# Minibinder design review: a SnoaL-like polyketide cyclase

The target is a SnoaL-like polyketide cyclase from Actinomycetes.

Target sequence: MPDDELRTLYRKWLPDLWNAEPDSMSGLAADIFAPDAVAHWREGDDHHGPAEIAAQVRQGVLLFDDVVVTLDHGPIVDGELVAAQWTFRGRVKPGWEDVPAAPGTPVRYRGMDLLRASGGRFVEYWPFGDNLNLMTQLGALGT

Starting binder sequence: SVGLEDLPWDEMEEWFKAHRKARLKLEAARGSSPEELEEVEEEVEQMLRDTLDSIEERRRRRQ

Co-folded model of the target and the binder:
């Protein structure tokens, strides 16, 4: 697959899907990920197919207000592998009473994506977010 | 074993629910005797460990 087609495919995923209307994400993901794609959100937590992958994104963006995801570096293409570095920004929702952080508190964390393409779609996905940084901003380290 | 750096969205929500319960128990114990506070602190620690263990067990079932 040509490098520019892989770059275009990645941008449909991030930032475009991540910044799209939550209810549209499943349909968008079907054009990006193969039906048998596997996302390894981390060891022991695999999501299978476009609908499950989109559901993980939708859940995340719905936890916050004013979510904006930006593509900071890349996508970098080598063969059928794509890598990128991104930033997720948002604010704590008023109704999320379980977190110590006050409603409206801005949150920001970064991460990396690694994906493998085949047949014009992504077939394997390794997201790596700086989750401890996010958890700290939400107040997880205080008891 | 699961750590805080390993939690996706649904598990992060679950963690914060347990964390809120833990905070409320510690607040309710403010001013208690040292022995009562130690018991509450141990209970809270166990609640948080149980939450991480439950998350780990659920991941195994999904694999």
């Amino acid at each position: 697959m040509p490098d520019d087609e892989l770059r275009t495919l990645y941008r449909k995923w991030l930032p475009d899907l991540w910044n799209a209307e939550p209810d549209s994400m499943s349909g968008l993901a079907a054009d990006i990920f193969a039906p048998d794609a596997v996302a390894h959100w981390r060891e022991g937590d695999d999501h299978h197919g476009p609908a499950e992958i989109a559901a993980q994104v939708r859940q995340g963006v719905l936890l916050f207000d004013d979510v904006v995801v930006t593509l900071d570096h890349g996508p970098i293409v080598d063969g059928e592998l794509v890598a990128a570095q991104w930033t997720f920004r948002g604010r704590v929702k008023p109704g999320w009473e379980d977190v110590p952080a006050a409603p409206g508190t801005p949150v920001r964390y970064r991460g990396m994506d690694l994906l493998r393409a085949s047949g014009g779609r992504f077939v394997e996905y390794w997201p790596f977010g700086d989750n401890l940084n996010l958890m700290t901003q939400l107040g997880a380290l205080g008891t | 074993s699961v750590g805080l750096e390993d939690l996706p969205w649904d598990e992060m929500e679950e963690w914060f629910k347990a964390h809120r319960k833990a905070r409320l128990k510690l607040e309710a114990a403010r001013g208690s005797s040292p022995e009562e506070l130690e018991e509450v602190e141990e209970e809270v620690e166990q609640m948080l460990r149980d939450t991480l263990d439950s998350i780990e067990e659920r991941r195994r079932r999904r694999q």

Every structure and effect described here is predicted, and none rests on a binding measurement.

## The two ends of helix 1

The first candidate carries the binder mutation L26S, and the modelled interaction gets much weaker. L26 rests against target T143, whereas with serine the binder has no reliable placement. Lost nonpolar contact or serine's lower helix propensity could be responsible.

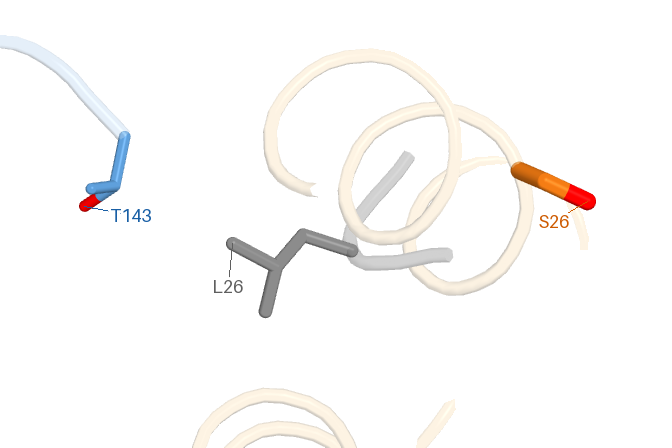
L26S overlaid on the earlier pose beside target T143, with the old side chain gray, the new one orange and the target's residues blue. Each close-up shows one of several predicted models, with close polar atoms joined by dashes; the text follows the consensus of the predictions, so the two can differ.

W9L also weakens the modelled interaction sharply. W9 sits among target Q56, Q59, G60, L63, F64, Y109 and L134 and hydrogen-bonds to the Q56 backbone. Leucine yields no dependable pose, perhaps because it is too small for this largely hydrophobic pocket.

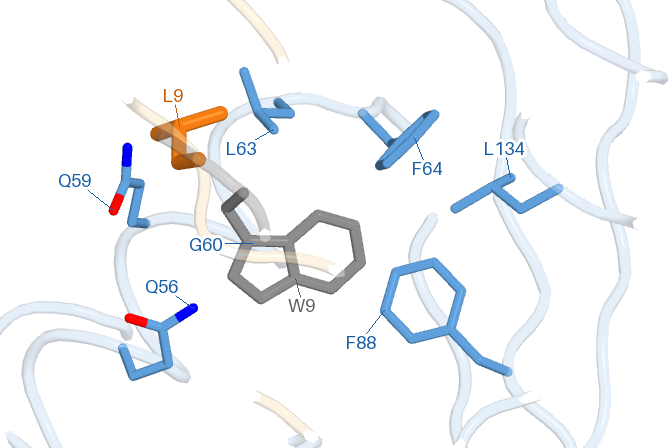
W9L overlaid on the earlier pose, among target Q56, L63, F64 and L134.

With W9F, the modelled interaction gets stronger. Phenylalanine gives up tryptophan's hydrogen bond but keeps target G60, L63, Y109 and L134 and reaches W18 and F88, suggesting that an aromatic ring matters more here than that bond. Binder L7 gains a backbone hydrogen bond to target N131 and binder L4 meets target L132 and L141, although binder E13 and R23 lose hydrogen bonds. This candidate becomes the current lead.

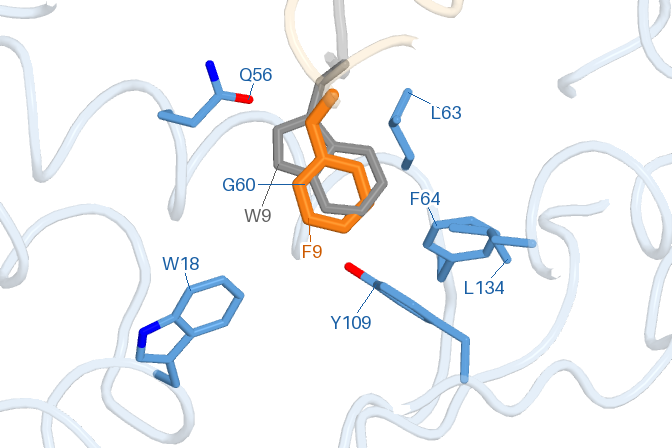
W9F among target W18, L63, Y109 and L134.

F16L+E27R leaves the modelled interaction far weaker, with no trustworthy pose. Binder F16 spans target W96, D98, V99, P100, M135, L138 and A140, while binder E27 has no lasting contact. Shrinking F16 is the likelier cause, but the two mutations are not separated.

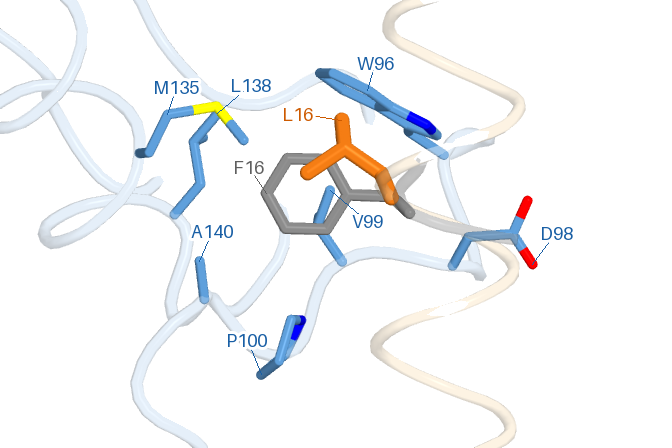
F16L overlaid on the earlier pose, against target W96, P100, M135 and L138.

## The N-terminal loop and the start of helix 1

E5I makes the modelled interaction much weaker. Both side chains only graze target L132 and M135. Binder M12 loses target W96 while binder R23 regains a hydrogen bond, shifts that do not readily explain so large a drop.

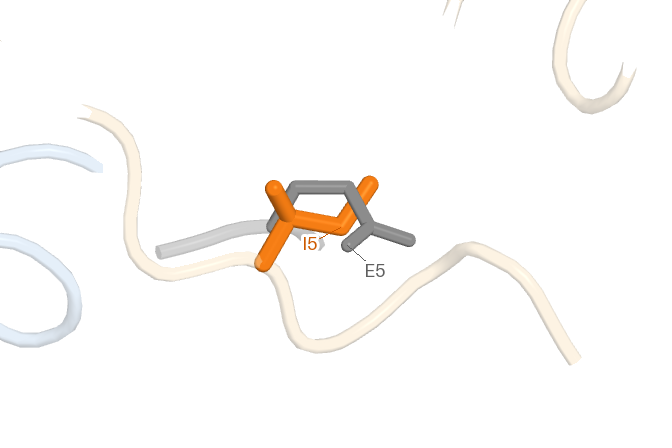
E5I, with no target residue near enough to draw.

The modelled interaction gets weaker with E11Q. Locally the change looks helpful, replacing a negative charge near target D45 with a hydrogen bond to target R42. However, binder M12 trades target L63 and W96 for N131, and binder L4 leaves target L141. The lost hydrophobic packing may outweigh the polar gain.

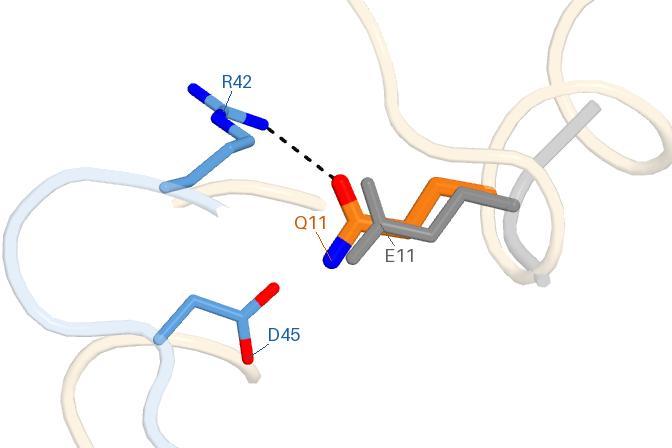
E11Q beside target R42 and D45.

D10S greatly weakens the modelled interaction, and no convincing pose remains. Although binder D10 lies near the like charge of target D45, it hydrogen-bonds to target Q56 through both backbone and side chain. Serine may be too short to preserve that arrangement.

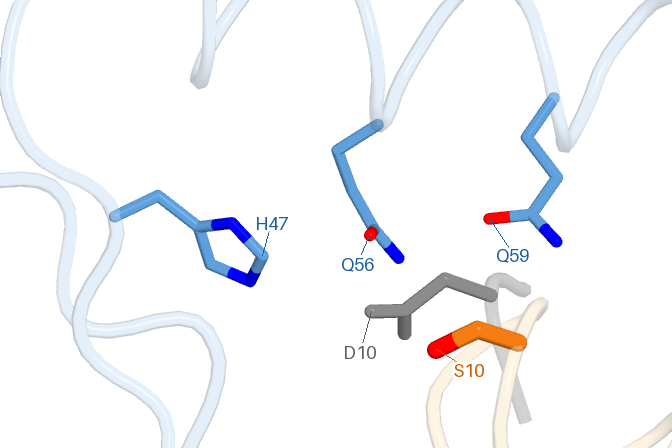
D10S near target H47, Q56 and Q59.

V2Y gives a far weaker modelled interaction. V2 merely brushes target L141, so its contacts offer little explanation for why the binder cannot be placed reliably with tyrosine.

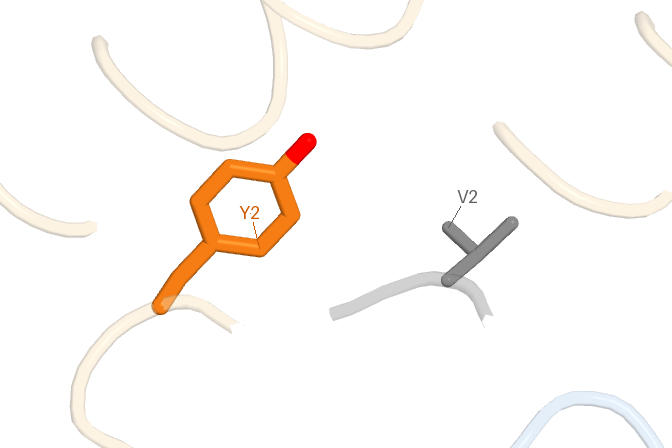
V2Y overlaid on the earlier pose, with no target residue in drawing range.

Under L4M+E13D, the modelled interaction is again much weaker and the pose uncertain. In the current lead, L4 touches target L132 and L141, and E13 lies against target L63 and W96. Aspartate has less reach and suits helices less well than glutamate, but either mutation could be at fault.

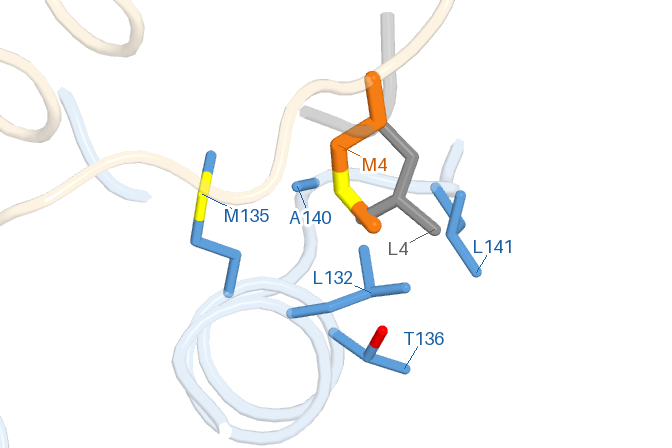
L4M near target L132, M135 and L141.

## Helix 1 along the target's D98 and A140 loops

F16M weakens the modelled interaction severely, leaving no settled pose. Methionine is hydrophobic but lacks the flat ring that covers the patch around target W96, P100 and M135. This single mutation suggests that nonpolar character alone is insufficient here, consistent with the earlier candidate containing F16L.

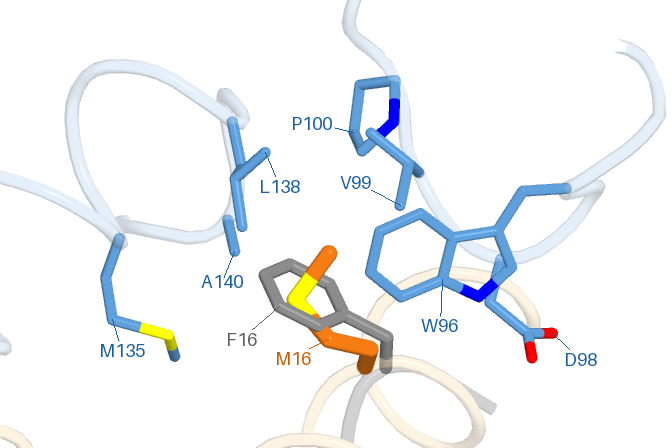
F16M among target W96, V99, P100, M135 and L138.

With H19R, the modelled interaction becomes much weaker. Histidine nestles against target A140, while arginine gives no reliable placement. A long, charged side chain may fit poorly against this loop.

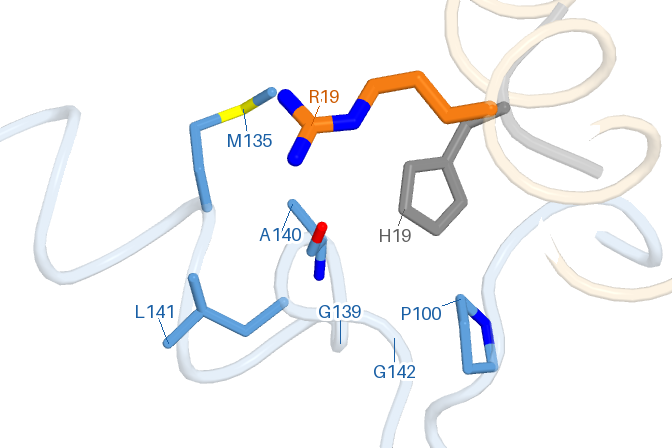
H19R overlaid on the earlier pose, near target G139, A140 and L141.

R20Y likewise produces a far weaker modelled interaction and an unresolved pose. R20 lies against target D98, so tyrosine plausibly removes a useful positive charge beside an acidic loop.

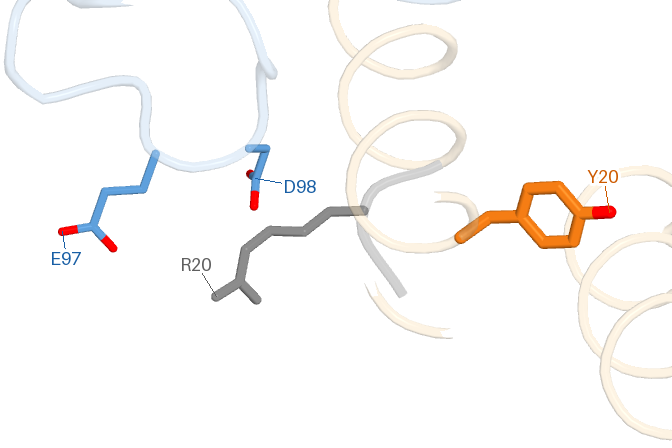
R20Y overlaid on the earlier pose, beside target E97 and D98.

## The polar flanks and the far end of helix 1

P8A+R20K strengthens the modelled interaction. Both positions keep their partners, with A8 against target R42 and K20 against target D98. Binder D6, F9 and M12 pick up target R42, Q59 and N131 respectively, while binder L4 loosens and F9 loses target W18. Lysine preserves the positive charge, but neither mutation can be credited alone. Both join W9F in the current lead.

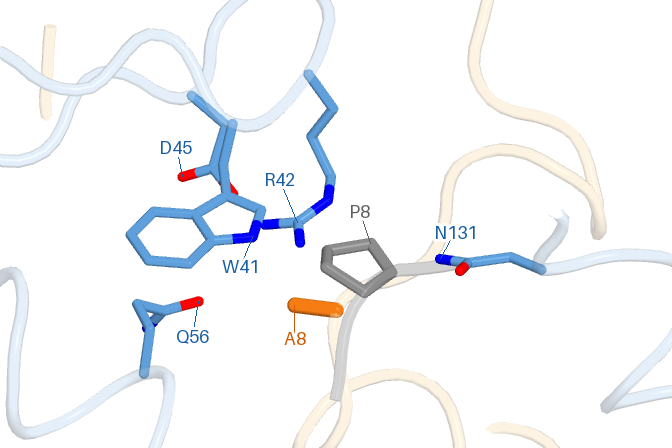
P8A near target W41, R42, D45 and Q56.

The modelled interaction gets much weaker with L26V, and the binder has no dependable pose. L26 makes no persistent target contact in the current lead, so contacts do not explain this. Valine and serine both favor helices less than leucine does, which hints at a role in the binder's own fold.

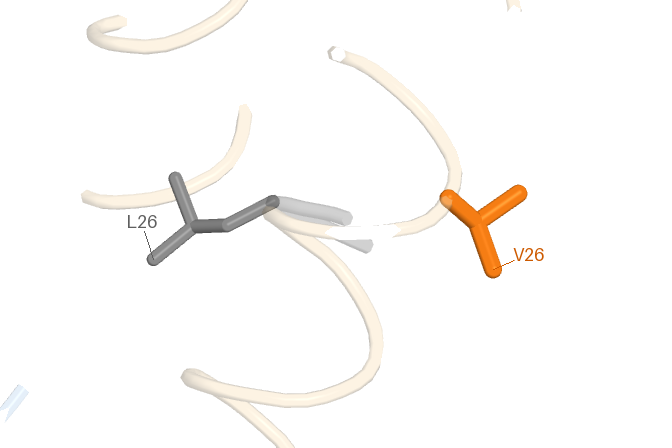
L26V overlaid on the earlier pose, with no target residue close enough to show.

E11Q+K20R makes the modelled interaction far weaker. Q11 now only skims target D45, and the restored R20 still meets target D98. Binder F9 loses target Q59 and binder R59 loses its hydrogen bond to the target E43 backbone, despite new contacts from binder D6 and K17. E11Q is unfavorable alone in an earlier lead, but its share here is unknown.

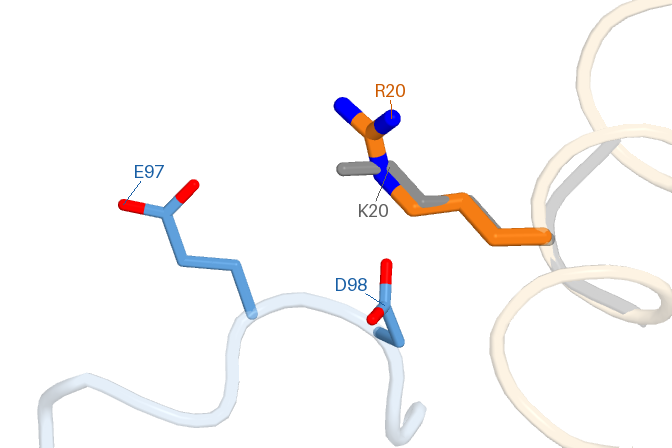
K20R beside target E97 and D98.

A8N yields a stronger modelled interaction. Where alanine touches target R42, asparagine hydrogen-bonds to target D45 and rests against target Q56. Binder F9 and D10 also gain hydrogen bonds to that glutamine, and binder E13 gains one to target Q59. A few contacts lapse elsewhere, but the small amide appears to help seat the start of the helix. The current lead now carries N8, F9 and K20.

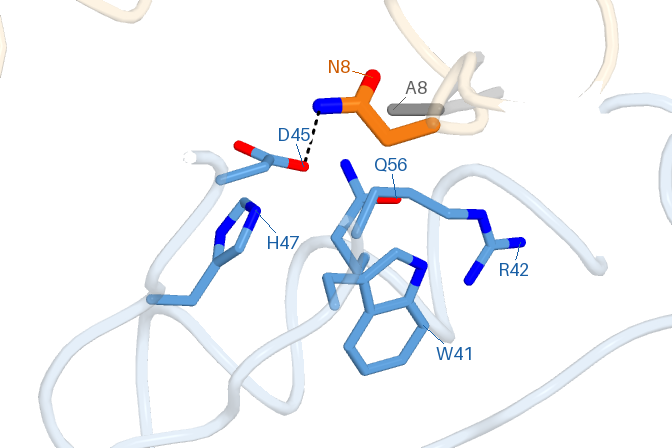
A8N among target R42, D45, H47 and Q56.

## The rim of the interface

With K17E+H19I, the modelled interaction weakens greatly and no credible pose emerges. Binder K17 lies at the edge of target D98, where glutamate could be repelled. Binder H19 hydrogen-bonds to the target A140 backbone, which isoleucine's side chain cannot do. Either or both could account for the loss.

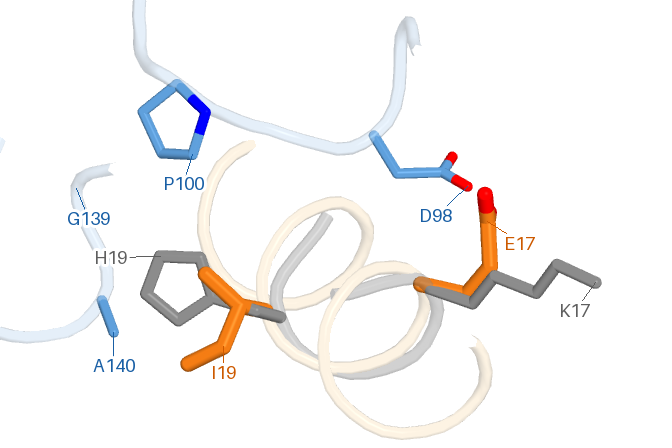
K17E+H19I overlaid on the earlier pose, near target D98, P100 and A140.

L4H results in a much weaker modelled interaction. Leucine lightly touches target N131, L132, M135, A140 and L141, whereas histidine settles on M135. The binder's loop gains contacts, but its F9, E13 and H19 lose hydrogen bonds, suggesting that the loop engages at the expense of helix 1.

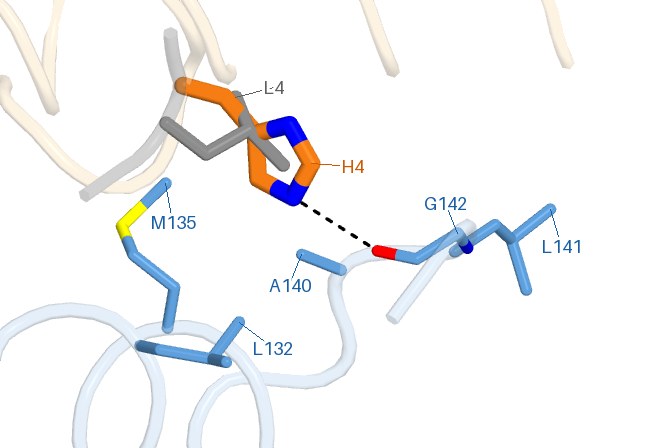
L4H near target L132, M135 and L141.

D6L+E13H weakens the modelled interaction. Binder position 6 remains marginal near target R42, while H13 keeps target L63 and adds W96 but lacks glutamate's hydrogen bond to target Q59. That loss may outweigh gains that include a salt bridge from binder R59 to target D45, though neither mutation is tested alone.

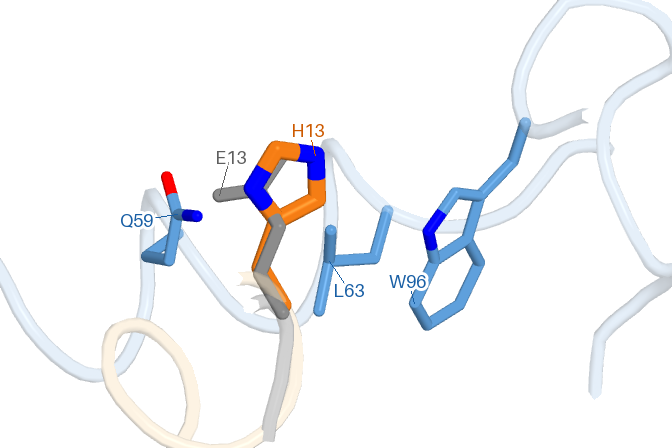
E13H beside target Q59, L63 and W96.

## The whole interface

The best design is the A8N candidate, which differs from the start by P8N+W9F+R20K. Its modelled interaction is much stronger than the starting design's, and its interface is predicted with confidence.

Final binder sequence: SVGLEDLNFDEMEEWFKAHKKARLKLEAARGSSPEELEEVEEEVEQMLRDTLDSIEERRRRRQ

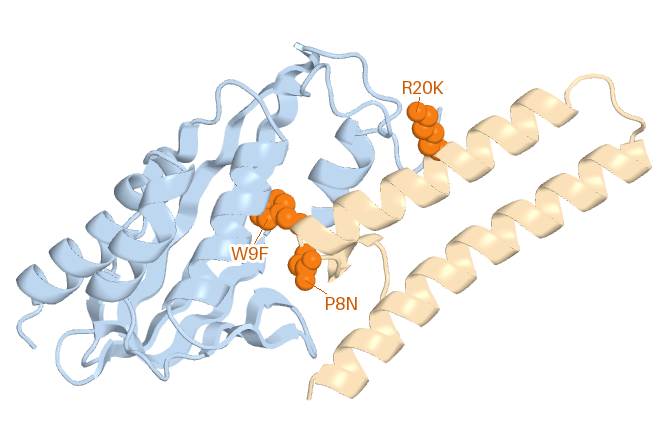
The final complex, with the target pale blue, the binder pale orange and the side chains of P8N+W9F+R20K as orange spheres.

The predictions favor a helix with two aromatic anchors. Phenylalanine at binder position 9 fits by target W18, G60 and L63, and outperforms both tryptophan and leucine. Phenylalanine at position 16 covers target W96, P100, M135 and L138, with binder M12 and W15 adding packing around M135.

Around these anchors, the models prefer specific polar partners: binder N8 for target D45, D10 for target Q56, E13 for target Q59, H19 for the target A140 backbone, and a positive residue at position 20 beside target D98. In the final model, binder L7 and R23 add hydrogen bonds, and R59 and R62 on helix 2 engage target E43 to D45.

The predictions argue against non-aromatic replacements at either anchor, arginine at binder position 19, and poor helix formers at position 26. They also discourage removing the charge of binder D10 or E11 simply because target D45 is near, or treating the lightly engaged V2, L4 and E5 as free to change. A new local contact is best judged by what happens to the packing and hydrogen bonds along the rest of helix 1.